Q: An arginine sits in a surface loop of the target, flanked by aromatic and acidic residues. The protein is a polymerase beta nucleotidyltransferase domain-containing protein from the Parcubacteria group, possibly just one domain of it, and the binder is an antibody Fv.

Target sequence: MTNPKYLDEIRRVVEKFDPARSNRYFLFGSAARKATFRDIDLGVMGNSQSRKKLSDLRDYFYDSRIPYKVDVVDFDEADSDFREHVIHDESLIWIR

Starting binder: VH: QVQLVQSGAEVKKPGSSVKVSCKVSGGTFNNYVYNWVRQAPGQGLEWMGRITLVYGRANYAQKFQGRVTITADESTSTAYMELSSLRSEDTAVYYCARDEYDTNDYIWGQGTMVTVSS VL: DIQMTQSPSSLSASVGDRVTITCQASQDIEYYLNWYQHKPGKAPNLLISDASTLQTGVPSRFSGSGSGTHFTFTISSLQPEDIATYYCQHESFTTSDTFGQGTKLEIK

How do they meet?

A: The structures and every rise or fall in binding are computed, and no measurement confirms them. Numbering is sequential along each chain; binder residues carry VH or VL, and the rest are the target's. That arginine, R65, forms salt bridges with VH D99 and VL E91. CDR-H2 lies along the stretch from Y62 to V70, while CDR-H3 also reaches the helix bearing K5, Y6 and E9. Each design is compared with the template, the best so far.

Q: Do R to S at VH position 57 and Y to L at VH position 101 push affinity up or down?

A: Sharply down, by prediction. In the template, VH R57 pairs with D63 and rests against Y62, while VH Y101 touches K5, Y6 and P67 and hydrogen-bonds to E9. The variant has no reliable pose, and neither swap can be singled out.

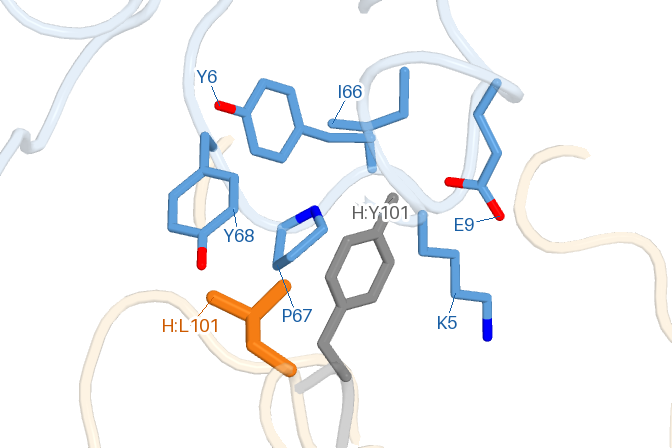
Y to L at VH position 101 near K5, Y6, E9 and P67, with old side chains gray, new ones orange and target residues blue. The close-ups each come from a single predicted structure, whose polar contacts are dashed; the text follows the consensus of the predictions, so the two can differ.

Q: With Q to L at VL position 55, would binding suffer?

A: No, it is predicted to hold steady. Neither side chain keeps contact with the target from this CDR-L2 position. Elsewhere, VL D50 nears the like-charged D8 and VH Y55 leaves K69, at no evident cost. The template stays.

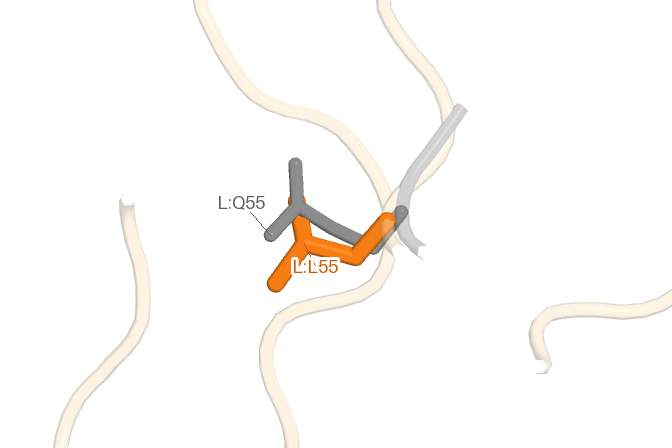
Q to L at VL position 55, with no target residue close enough to draw.

Q: Is the binder improved by T to S at VH position 28?

A: It appears not; predicted binding barely changes. This CDR-H1 residue makes no lasting target contact with or without its methyl group, and the swap is dropped.

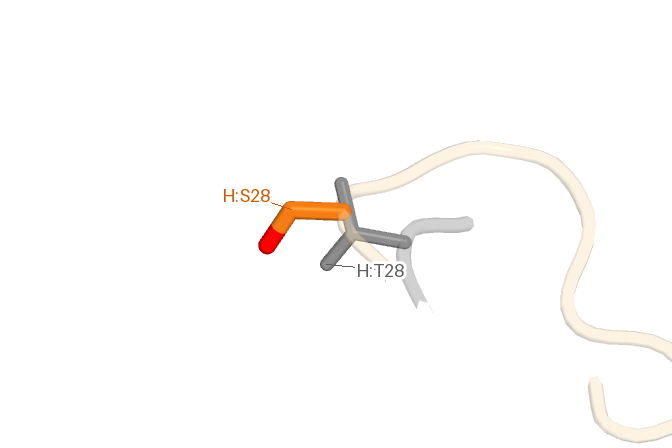
T to S at VH position 28, with no target residue nearby.

Q: Which way does affinity move with T to K at VH position 52 and T to S at VL position 94?

A: Up, in the model. VH T52 only grazes S64, R65 and I66, whereas lysine hydrogen-bonds to the backbone of F61, S64 and I66. Its long chain and charged amine plausibly suit a cluster of carbonyl oxygens. VL position 94 only brushes the target either way.

Around them, VH Y101 gains contact with R65 and I66, and VH D102 bonds to Y68. VH R50 and the VL F93 backbone let go of R65, and VH D99 releases K5. The gain belongs to the pair, and both swaps enter the template.

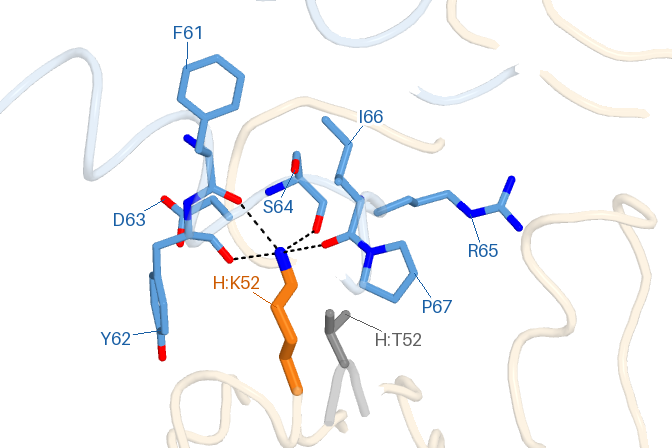
T to K at VH position 52 beside the target stretch from F61 to P67.

Q: Would binding suffer from A to S at VH position 58 and Y to H at VH position 101?

A: Yes, heavily, the prediction says. VH A58 has no steady contact, but VH Y101 lies against K5, Y6 and the loop from R65 to Y68, bonding to E9. Histidine may be too short to span these, though the variant has no dependable pose and either swap could contribute.

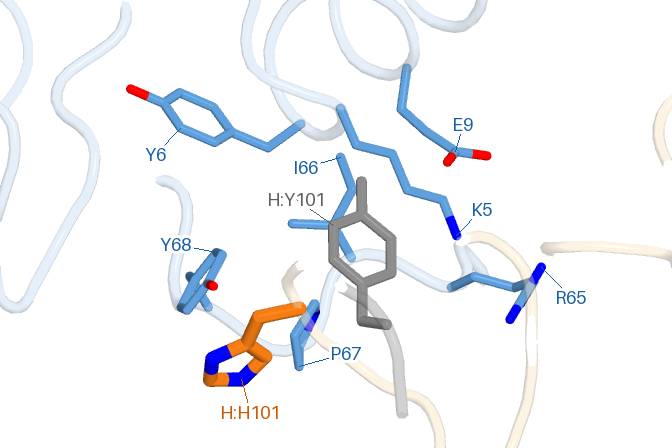
Y to H at VH position 101 near Y6, E9 and P67.

Q: Does Y to L at VH position 101, by itself, improve the binder?

A: It appears not; predicted binding worsens. Leucine still touches Y6, R65 and I66, but loses K5, P67, Y68 and the bond to E9. VH D102 switches from Y68 to N3, and VH N104 from K5 to R65. A hydrophobic side chain seems to do only part of tyrosine's job.

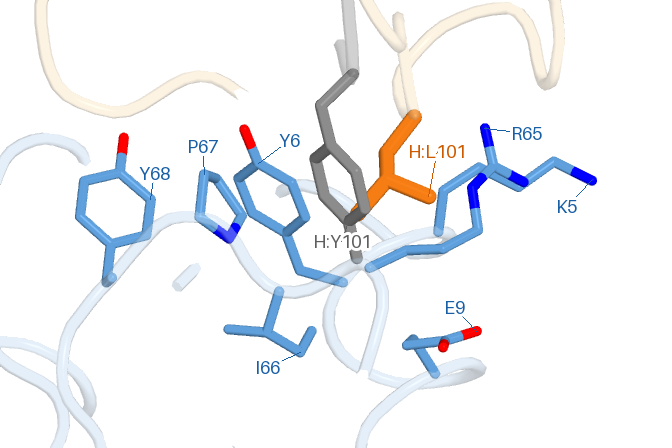
Y to L at VH position 101 near Y6, E9, R65 and I66.

Q: Is affinity raised or lowered by Y to G at VH position 55 and Y to E at VH position 101?

A: Greatly lowered, as modelled. VH Y55 packs against Y62 and K69 and bonds to the V70 backbone; glycine keeps none of this. Glutamate trades the broad contacts of VH Y101 for a backbone bond to N3. VH K52 gains some packing, apparently too little to offset losing both rings.

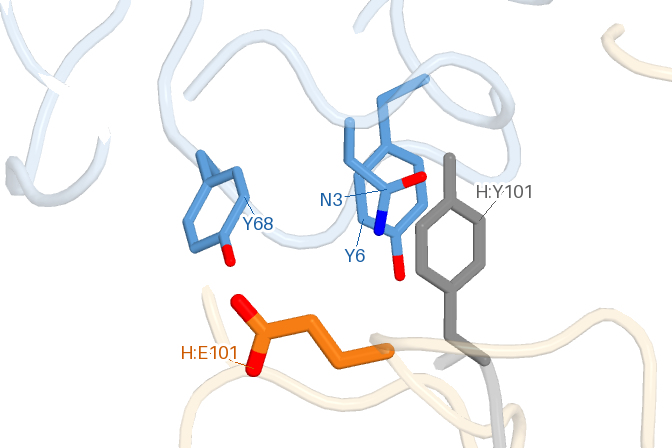
Y to E at VH position 101 near N3, Y6 and Y68.

Q: Would Y to S at VH position 101 harm binding?

A: Yes, a large loss is predicted, with no trustworthy pose. Serine has a hydroxyl, but probably can neither reach E9 nor fill the space between Y6 and P67. That would explain why it fares worse than leucine.

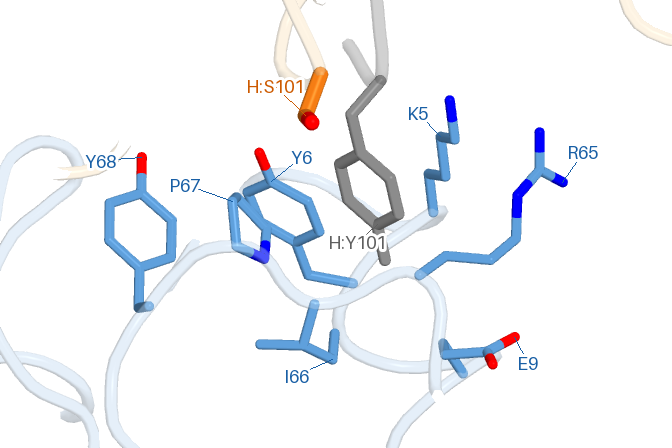
Y to S at VH position 101 near Y6, E9 and P67.

Q: Is K to S at VH position 52 an improvement?

A: It appears not; computed binding falls steeply, and the pose becomes uncertain. Serine is presumably too short for lysine's bonds to the F61, S64 and I66 backbone. This lone swap shows that the template depends on VH K52.

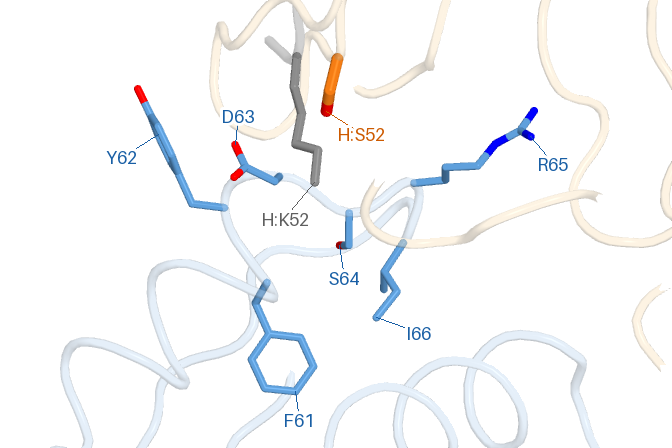
K to S at VH position 52 near F61, S64 and I66.

Q: Where do R to Y at VH position 57 and Y to W at VH position 101 take affinity?

A: Far down, by prediction, leaving no convincing pose. VH R57 rests on Y62 in the template, and a stiff ring may not settle there as well. Tryptophan is bulkier than VH Y101 and lacks its hydroxyl for E9. Either could be responsible.

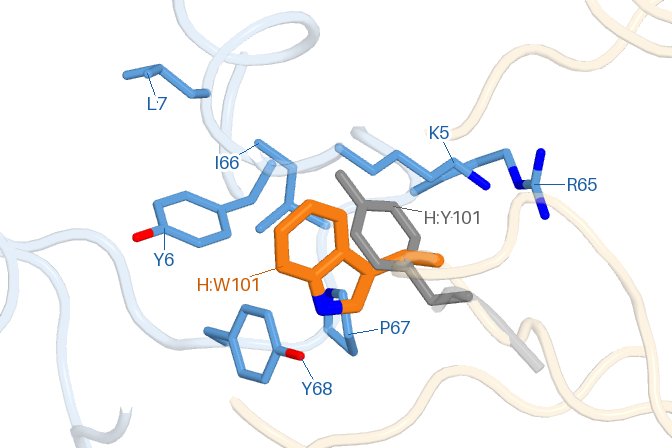
Y to W at VH position 101 near K5, Y6 and P67.

Q: Would binding suffer with D to E at VH position 99 and Y to R at VH position 101?

A: Yes, severely in the model, with no reliable pose. Glutamate keeps the charge that pairs VH D99 with R65, but holds it farther out. Arginine replaces the tyrosine ring with a positive charge near K5 and R65. Both are plausible causes.

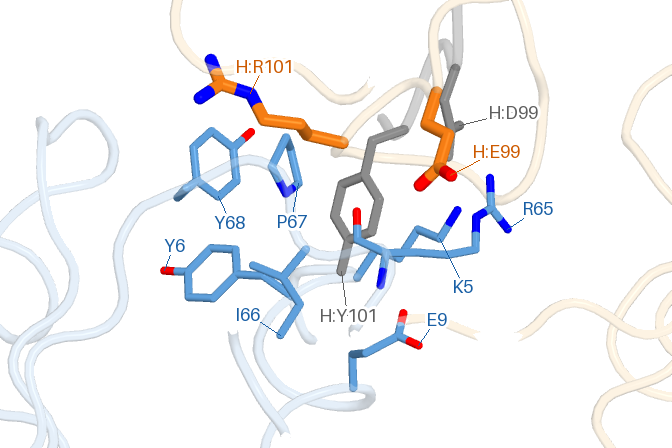
Y to R at VH position 101 and D to E at VH position 99, near K5, E9 and R65.

Q: Is the binder helped by V to L at VH position 54 and D to N at VH position 99?

A: It appears not; predicted binding is much weaker, and no pose is dependable. VH V54 sits against P67 and Y68, where leucine may crowd, and asparagine lacks the charge for the R65 salt bridge. Their effects cannot be separated.

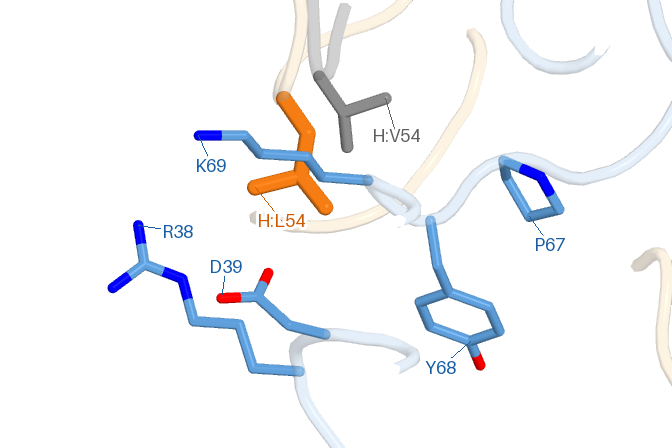
V to L at VH position 54 near P67, Y68 and K69.

Q: Do Y to Q at VH position 55 and F to T at VL position 93 move affinity up or down?

A: Down, as computed. Glutamine keeps contact with Y62 but loses K69 and the V70 bond. Threonine gives up the packing of VL F93 against R12 and merely skims K16, D63 and S64. VH Y101 also loses its E9 bond, and a new salt bridge from VL D50 to R65 does not seem to compensate.

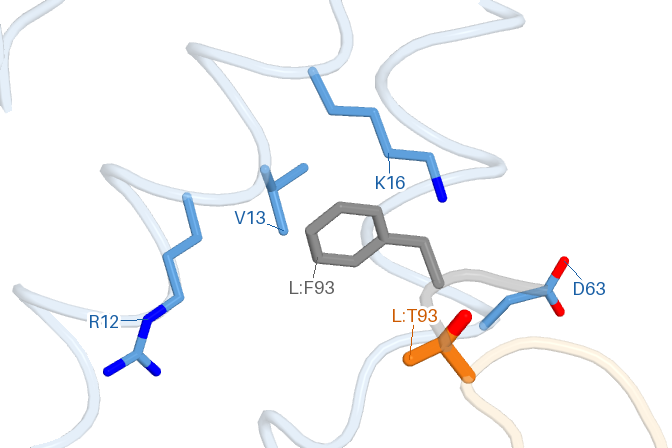
F to T at VL position 93 near R12, V13, K16 and D63.

Q: Would R to K at VH position 57 and Y to R at VH position 101 weaken binding?

A: Yes, greatly, by prediction, with the pose unresolved. Lysine keeps the charge of VH R57 but lacks its flat end, which may favor packing on Y62. The tyrosine ring between helix and loop goes too, so this says little about lysine alone.

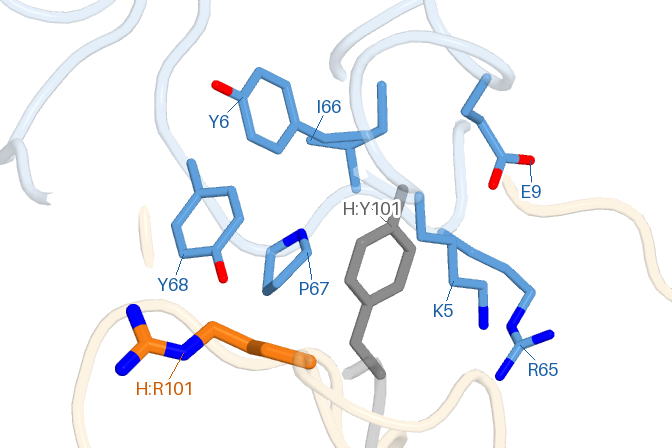
Y to R at VH position 101 near K5, Y6, E9 and R65.

Q: Is the binder better for D to E at VH position 99 and Y to L at VH position 101?

A: It appears not; modelled binding drops sharply, without a reliable pose. Leucine alone costs less, so glutamate seems to add harm here, perhaps by misplacing the charge that meets R65.

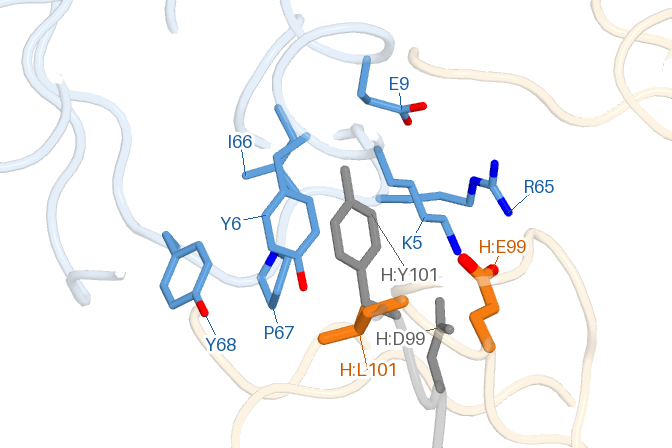
Y to L at VH position 101 and D to E at VH position 99, near Y6, E9 and R65.

Q: Does L to P at VH position 53 push affinity up or down?

A: Up, the model predicts. Neither residue holds a target contact, so the effect looks indirect: proline restricts the backbone and may steady CDR-H2. VH R57 and VH N59 gain hydrogen bonds to Y62, and VH N31 meets Y68, although VH D102 loses Y68 and VL E91 stops packing against R65. Proline joins the template.

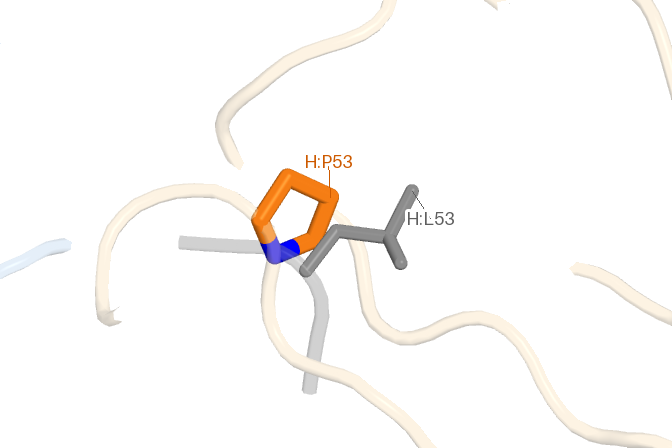
L to P at VH position 53, with no target residue close enough to draw.

Q: Which design is best overall?

A: That one, carrying VH K52, VH P53 and VL S94. It is predicted to bind far better than the start, with moderate confidence in the interface.

Final sequence: VH: QVQLVQSGAEVKKPGSSVKVSCKVSGGTFNNYVYNWVRQAPGQGLEWMGRIKPVYGRANYAQKFQGRVTITADESTSTAYMELSSLRSEDTAVYYCARDEYDTNDYIWGQGTMVTVSS VL: DIQMTQSPSSLSASVGDRVTITCQASQDIEYYLNWYQHKPGKAPNLLISDASTLQTGVPSRFSGSGSGTHFTFTISSLQPEDIATYYCQHESFSTSDTFGQGTKLEIK

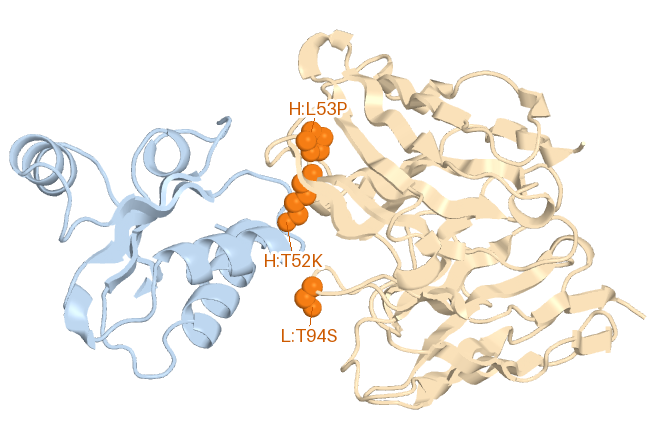
The final complex, target pale blue and binder pale orange, with side chains that differ from the start as orange spheres.

Q: What does this target want from a binder?

A: The predictions favor lysine at VH position 52, donating hydrogen bonds to the backbone between F61 and I66, with proline next door. They favor tyrosine at VH position 101, its ring joining helix to loop and its hydroxyl reaching toward E9.

With less certainty, since these change only in pairs, they favor a short acid at VH D99 for R65, a compact hydrophobe at VH V54 against Y68, aromatic rings at VH Y55 and VL F93, and VH R57 against Y62. They disfavor shortening VH K52 or replacing VH Y101, and show nothing gained from the swaps at VH position 28 and VL position 55, away from the target.